Engineer: Which part of the target does the binder cover?

Analyst: The target is an HD domain-containing protein from Chromobacteriaceae. The binder, a 65-residue minibinder, lies across a mostly helical surface where greasy L, V and A side chains sit among charged R and D residues, with a few loops at the edge. Structures and binding effects alike are a model's calculations, not laboratory measurements, so real binding is unknown.

Engineer: These are the two sequences.
Target: MRQAIATLQQLYREHGARHYGEAVSQFDHAIQAATLARDAGCDDELTLAAFLHDVGHLLEHDGAQAMGGYGVMAHDKLARDYLLQQGFSPRLARLVGMHVEAKRYLCSVDPAYLAALSPASAATLGYQGGPMRADEADAFSRLPDLADILALRRLDEAAKDGGWSLDAADWVWPLMAAHLGSQRPAAWPA
Starting binder: MRRRREKVKRFLEKLAEIFEVAINRAKRNGRNSGNRERIAKRLKKATERMWAAFQRRERRRRRRR

The predicted pose of the binder on its target:
């Protein structure tokens, strides 16, 4: 638990200033998404998912350990698996793991969304499988957590504002600690 | 701050638009009318919850003035 937070803090400290083709750094993107989620009344898991959704890019940058040196096409899956290993809830990890699929879905069903993608998100779409086929989109629409998945994708898109500077970023770590604490088994001697 | 509040409003408006698109897709492609109605109900409820939460936060902020 404390090790997971210390590791994440170090990842953002070492790699969070990188931009990866966007107008904002990785850290600014994360805190913008989380701040927007909190302000909009999202629950703690969705708020933390918004903060962590691109953490796979930070792992991929150090990537010899997880995926080798090739491709970022699975950063959402890498992040999902990492977060589960660190003790985050299955719901939070799943939301993170679906945020690229949400892009594929929206590109399939909403032409205005496709036209409005950031340059980096548009450039990577083909490597990620392109817009969903009709059968994929039908299955996606039946997911019980569709609303949360789409909300996370929207937070991702809205968190790319180079003119939005956020000074207070420390609140996310206590929230994360509370979440991780809630995920430990209530066993001994509970 | 006015800019931060406007970002939340914009996010919620865009999310509602996305939910409408998803509902319309489900209606058009639905093989089971019960599934379409279920999806629409869930997405509309999610939208209402987020707007209510936003309004509660705005009310608390105003009281601190």
């Amino acid at each position: 638990m404390r090790q997971a937070i210390a590791t994440l803090q170090q990842l953002y400290r070492e790699h969070g200033a990188r931009h990866y083709g966007e107008a904002v750094s990785q850290f600014d993107h994360a805190i913008q998404a989380a701040t927007l989620a909190r302000d909009a009344g999202c629950d703690d898991e969705l708020t933390l998912a918004a903060f962590l959704h691109d953490v796979g890019h930070l792992l991929e940058h150090d990537g010899a350990q997880a995926m080798g040196g090739y491709g970022v096409m699975a950063h959402d899956k890498l992040a999902r698996d990492y977060l589960l290993q660190q003790g985050f809830s299955p719901r939070l990890a799943r939301l993170v793991g679906m945020h690229v699929e949400a892009k594929r879905y929206l590109c399939s069903v909403d032409p205005a969304y496709l036209a409005a993608l950031s340059p980096a998100s548009a450039a990577t779409l083909g490597y990620q499988g392109g817009p969903m086929r009709a059968d994929e989109a039908d299955a996606f629409s039946r997911l019980p957590d569709l609303a949360d998945i789409l909300a996370l994708r929207r937070l991702d898109e809205a968190a790319k504002d180079g003119g939005w500077s956020l000074d207070a970023a420390d609140w996310v770590w206590p929230l994360m600690a509370a979440h991780l604490g809630s995920q430990r088994p209530a066993a001994w001697p509970a | 701050m006015r800019r931060r509040r406007e970002k939340v409003k914009r996010f919620l408006e865009k999310l509602a638009e996305i939910f409408e698109v998803a509902i319309n897709r489900a209606k058009r492609n639905g093989r089971n009318s019960g599934n379409r109605e279920r999806i629409a109900k869930r997405l509309k409820k999610a939208t209402e919850r987020m707007w209510a939460a936003f309004q509660r936060r705005e009310r608390r902020r105003r009281r601190r003035r």

Engineer: How does the starting binder sit there?

Analyst: Its helix 1 does most of the work. Binder F11, L15, I18 and F19 run along the target's A40, A147, L150, A151 and R154. Charged binder residues hold the ends: R3 and K7 pair with the target's D161, R4 with D39, and R25 with D138. Helix 2 adds L43 on the target's L146 and A147, and R57 near R38 and D39.

Engineer: The first step takes three helix 2 positions: N to S at position 35, I to V at 39 and M to E at 50. What happens?

Analyst: The three together are predicted to impair binding severely, so the starting design stays. Before, all three side chains make only light contact: N35 with the target's R142, I39 with S141, R142 and L146, M50 with A40 and A151. Afterwards the model finds no dependable placement for the binder. A charge at position 50, facing two alanines, is a plausible cause, but the mutations aren't separated.

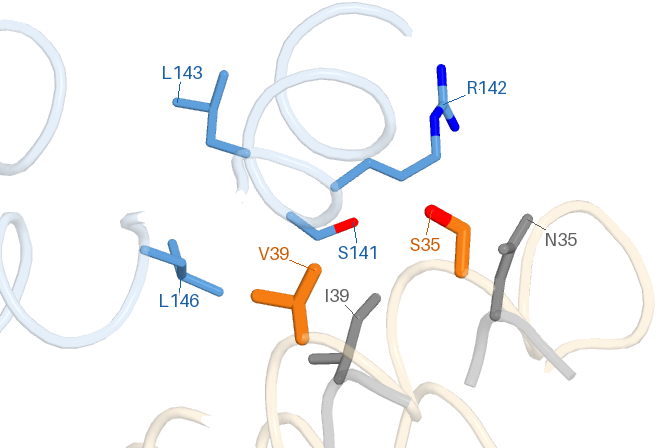
I39V and N35S, with the old side chains in gray and the new in orange, laid onto the earlier design's pose beside the target's S141, R142, L143 and L146 in blue. Dashes in these pictures mark polar contacts in a single prediction; only those that persist from model to model count as bonds in the text.

Engineer: Next, R to E at position 3, A to L at 53 and R to K at 57?

Analyst: Computed binding goes down sharply, and nothing is carried forward. R3 pairs with the target's D161 and bonds to the backbone of G163; E3 would bring a negative charge to a negative residue. A53 rests on G41, where L is much bulkier, and R57 bonds to the backbone of R38. The new pose is too uncertain to say which loss matters.

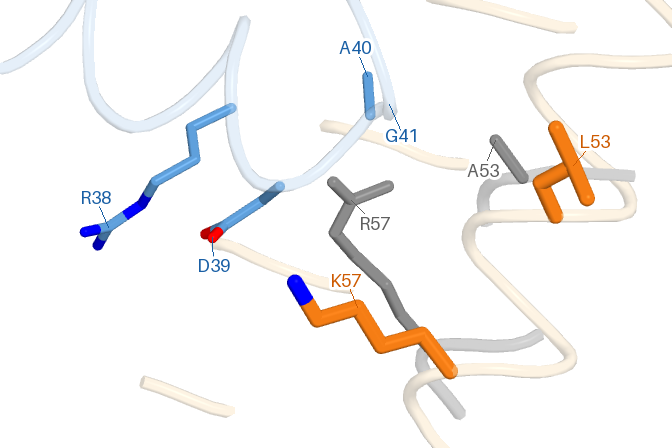
R57K and A53L laid onto the earlier design's pose, near the target's R38, D39, A40 and G41.

Engineer: And L to E at position 15, R to Y at 25, and R to L at 57?

Analyst: The predicted effect is strongly negative, so the best design so far is unchanged. L15 lies on the target's A151 and R154, R25 touches V109 and pairs with D138, and R57 works beside D39. Y25 and L57 each give up a positive charge near an aspartate, while E15 puts a charge where a greasy side chain sat. Any of these could hurt; no reliable new contacts show which does.

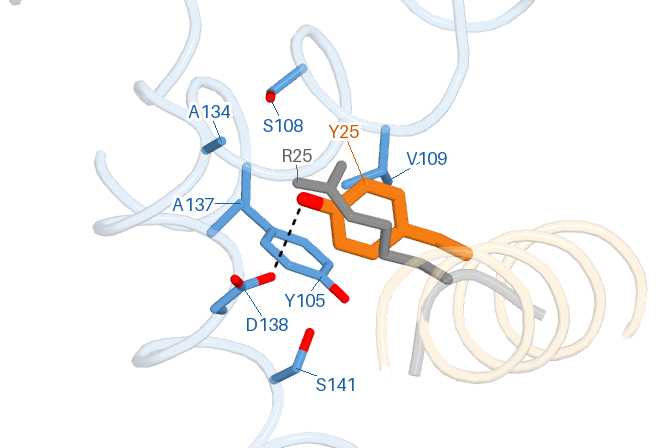
R25Y beside the target's Y105, S108, V109, A134, A137, D138 and S141.

Engineer: What about F to Y at position 11, L to I at 15 and I to Q at 39?

Analyst: This set is predicted to destabilize the complex by a wide margin, and it is dropped. F11 is buried against the target's L36, A40, R154 and L155, next to L15 on A151 and R154. Y11 adds a polar group in that greasy pocket, I15 changes the side chain's shape, and Q39 swaps a greasy contact for a polar one. The binder's placement becomes unclear, so the blame can't be divided.

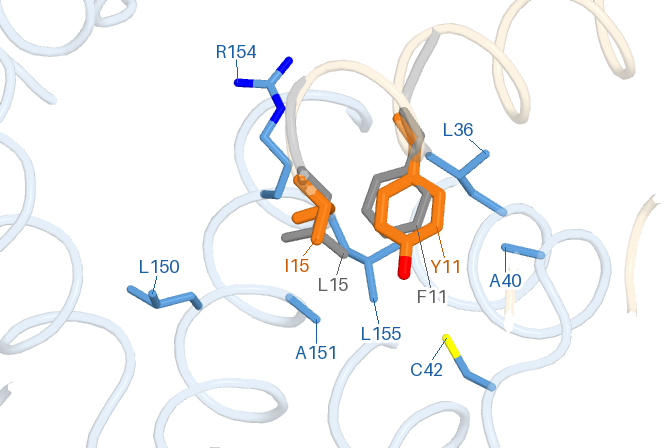
F11Y and L15I laid onto the earlier design's pose, with the target's L36, A40, C42, L150, A151, R154 and L155.

Engineer: Then L to Q at position 15 with F to L at 19?

Analyst: Far weaker binding is predicted, and the best design so far stands. Here the contacts can be read. Q15 keeps the target's A151 and bonds to the backbone of A147, but no longer covers R154. L19 keeps A147 and loses L150. A likely reason is that the new hydrogen bond doesn't repay the lost greasy and aromatic surface.

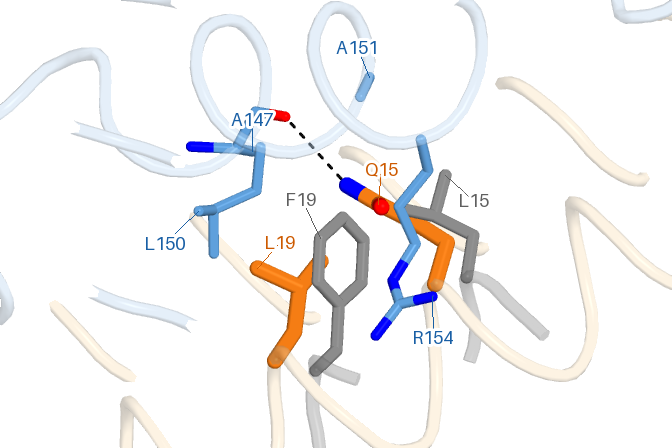
L15Q and F19L beside the target's A147, L150, A151 and R154.

Engineer: At the start of helix 1, R to K at position 4, K to V at 7 and F to W at 11?

Analyst: Computed binding drops heavily, and none of the three is kept. R4 pairs with the target's D39 and lies on W164; K4 keeps the charge. K7 pairs with D161 and also touches W164, and V7 can't replace that charge. W11 is larger than the F it replaces. The missing salt bridge or the added bulk may be at fault, but no trustworthy pose settles it.

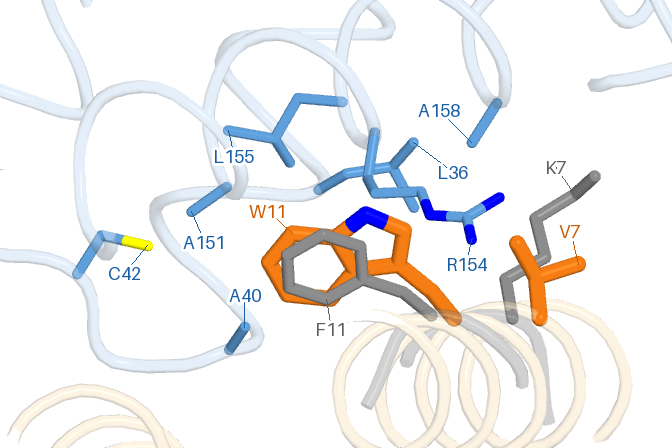
F11W and K7V near the target's L36, A40, C42, A151, R154, L155 and A158.

Engineer: R to Q at position 4, with R to K at 31?

Analyst: The pair is predicted to bind much more weakly, so R4 and R31 remain. R31 is in the loop between the helices, has no steady contact with the target, and keeps its positive charge as K. That makes R4 the likelier source of the loss: Q4 is uncharged and can't form the salt bridge with the target's D39. The modelled pose is too unsure to confirm it.

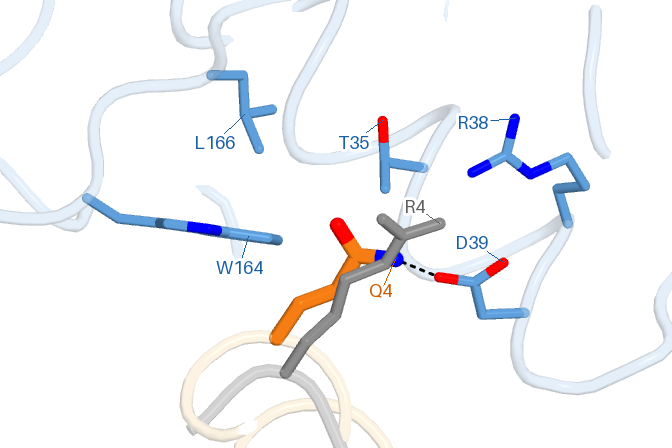
R4Q beside the target's T35, R38, D39, W164 and L166.

Engineer: Now R to E at position 3, R to H at 25 and R to S at 64?

Analyst: Binding is predicted to improve, and all three mutations are carried forward. H25 gives up the salt bridge with the target's D138 but gains a hydrogen bond to Y105 and lies against Y105, V109 and A137. An aromatic ring probably suits that patch. E3 loses R3's contacts with D161 and G163, yet the set still gains. Position 64 touches nothing on the target before or after.

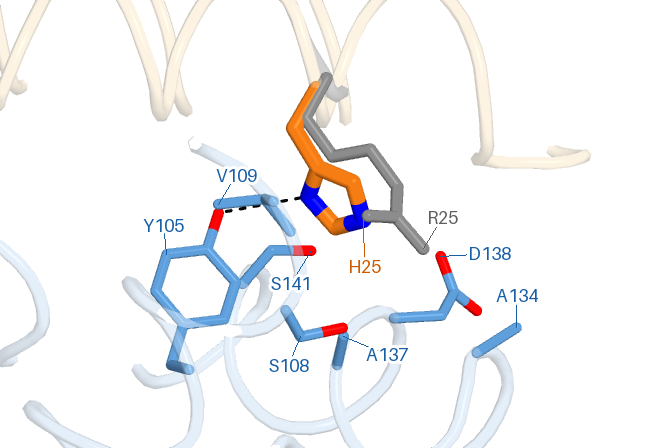
R25H with the target's Y105, S108, V109, A134, A137, D138 and S141.

Engineer: On that design, F to Q at position 11, K to G at 14 and F to E at 54?

Analyst: The predicted effect is very negative, and the best design so far holds. F11 covers the target's A40, R154 and L155, K14 lies along R154, and F54 lightly meets D39 and A40. Q11 is polar in a greasy place, G14 has no side chain to offer, and E54 brings a negative charge near D39. The binder loses its definite placement, and the three effects stay tangled.

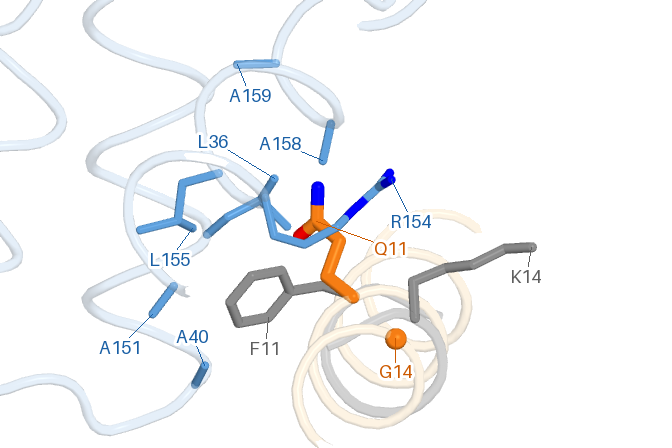
F11Q and K14G laid onto the earlier design's pose, with the target's L36, A40, A151, R154, L155, A158 and A159.

Engineer: F to I at position 11, R to I at 42 and A to E at 46?

Analyst: These are predicted to destabilize the complex badly, and they are discarded. I11 stays greasy but lacks the aromatic ring that covers the target's A40, R154 and L155. R42 is near L143 and P144, and A46 near A147, where E46 introduces a charge. Without a settled pose, the contacts don't say which matters most.

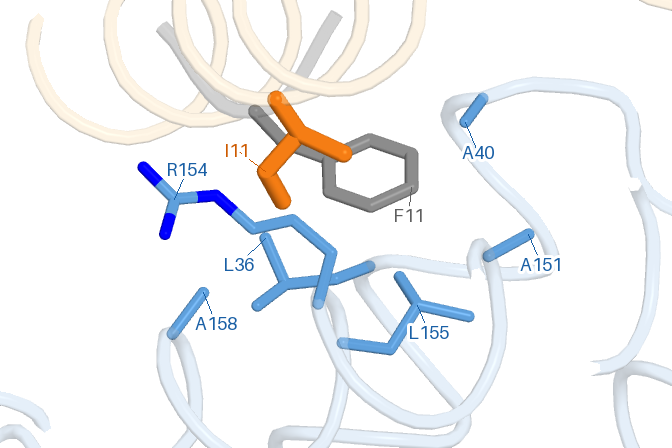
F11I near the target's L36, A40, A151, R154, L155 and A158.

Engineer: K to D at position 14, L to M at 43 and R to K at 49?

Analyst: Computed binding goes up, and this trio joins the best design so far. D14 still lies on the target's R154, now with a charge opposite to it instead of alike, which may help. M43 keeps L43's contacts with L146 and A147. Position 49 makes no steady contact either way. R57 also regains a salt bridge with D39, though R4 moves off W164.

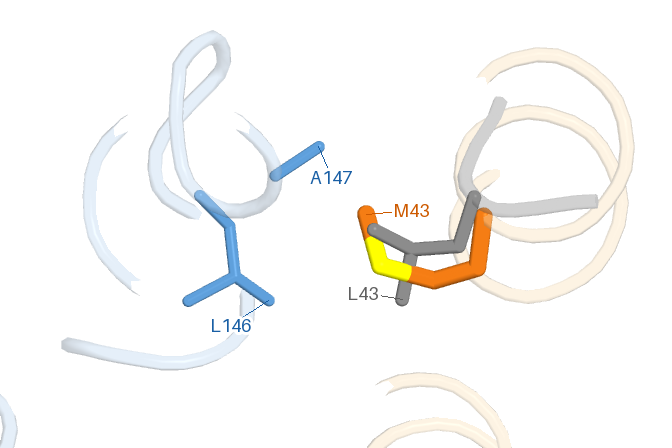
L43M beside the target's L146 and A147.

Engineer: V to T at position 8, V to A at 21 and N to E at 35?

Analyst: Predicted binding is essentially unchanged, so the set isn't adopted. T8 keeps V8's contacts with the target's D39 and A40. The smaller A21 loses V109 but holds D110, while E35 forms a salt bridge with R142. That gain may offset the loss at 21.

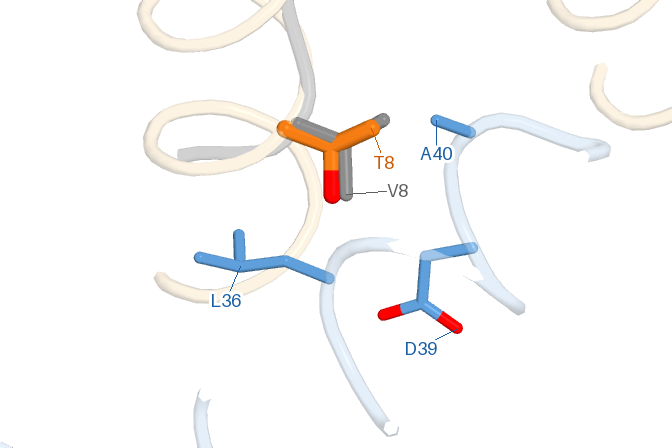
V8T with the target's L36, D39 and A40.

Engineer: V to T at position 8 again, this time with I to V at 18?

Analyst: The pair is predicted to impair binding, and it is left out. Both residues keep their listed partners: T8 has D39 and A40, and V18 has the target's L106, L150 and R154. Elsewhere, F54 loses A40 and R57 loses its salt bridge with D39, though D14 gains one with R154. V18 is slightly smaller than I, but the contacts don't clearly explain the drop.

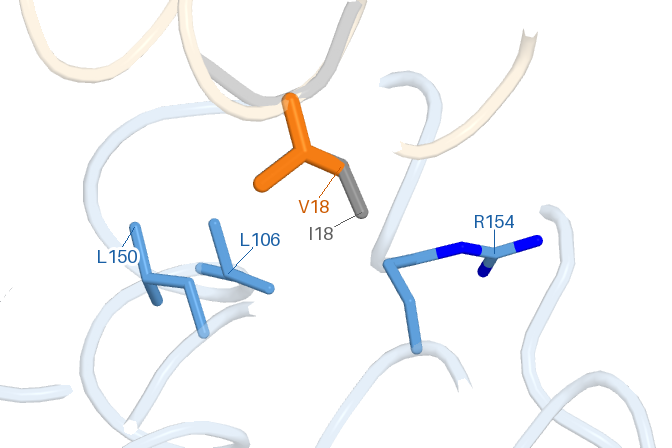
I18V near the target's L106, L150 and R154.

Engineer: N to E at position 35, with A to M at 46?

Analyst: The complex is predicted to be more stable, and both mutations are carried forward. A46 only grazes the target's A147, whereas M46 covers A147 and D148. The longer greasy side chain probably fills space that A leaves open. E35 makes just a light contact with R142 here. D14 now pairs with R154 and R4 returns to W164, but the two mutations aren't tested apart.

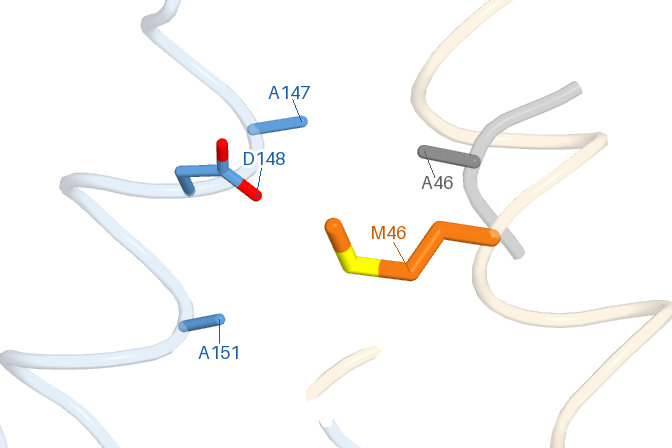
A46M beside the target's A147, D148 and A151.

Engineer: On this newer design, V to T at position 8 and I to V at 18 once more?

Analyst: This time computed binding barely moves, and V8 and I18 stay. T8 again keeps D39 and A40; V18 keeps the target's L106 and L150 and adds R154. The same pair lowers predicted binding in the earlier background, so its cost depends on the rest of the design. The contacts don't show why.

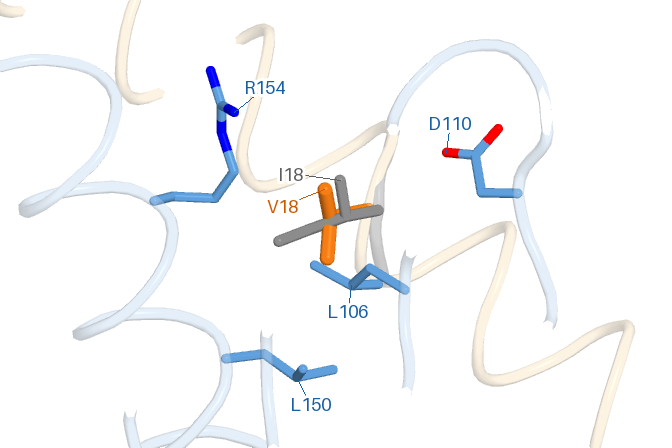
I18V with the target's L106, D110, L150 and R154.

Engineer: Which design comes out on top?

Analyst: The one carrying E3, D14, H25, E35, M43, M46, K49 and S64. It is predicted to bind far more tightly than the start, with a confident modelled interface.
Best design overall: MRERREKVKRFLEDLAEIFEVAINHAKRNGRNSGERERIAKRMKKMTEKMWAAFQRRERRRRRSR

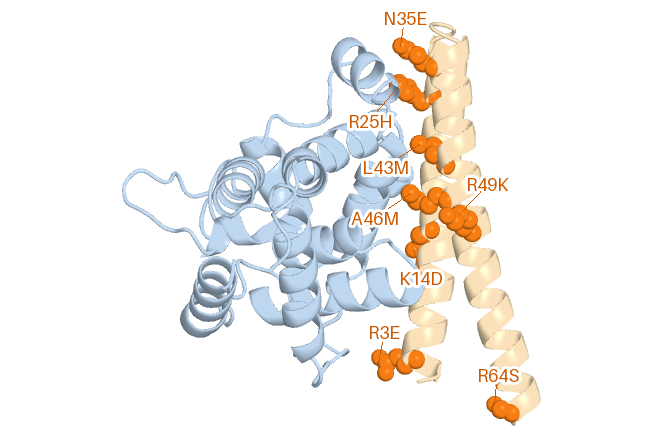
The whole final complex, with the target in pale blue, the binder in pale orange, and the side chains that differ from the start as orange spheres.

Engineer: So what does this target want from a binder?

Analyst: The predictions favor a greasy stripe along helix 1. Keep F at position 11: Y, W, I and Q all appear in sets that fare far worse, though never alone. Keep L at 15 and F at 19 as well, with the same caution. I18 tolerates V in one background but not clearly in another, and T at 8 shares that record.

Around the stripe, charge should match the target. Positive side chains at 4 and 7 face D39 and D161, and R57 sits by D39; sets that alter these positions do badly. At 14, facing R154, D appears in a favorable set. At 25, beside Y105, V109 and A137, H does too, while Y appears in a failed one.

On helix 2, M suits 43 and 46, where it lies on L146, A147 and D148. Avoid polar or charged side chains in the greasy contacts, and be wary of E at 46 or 50. E at 3 is harder to judge, since it appears in both a failed set and a favorable one. Most of these mutations were tried in groups, so each lesson about a single position remains a predicted tendency.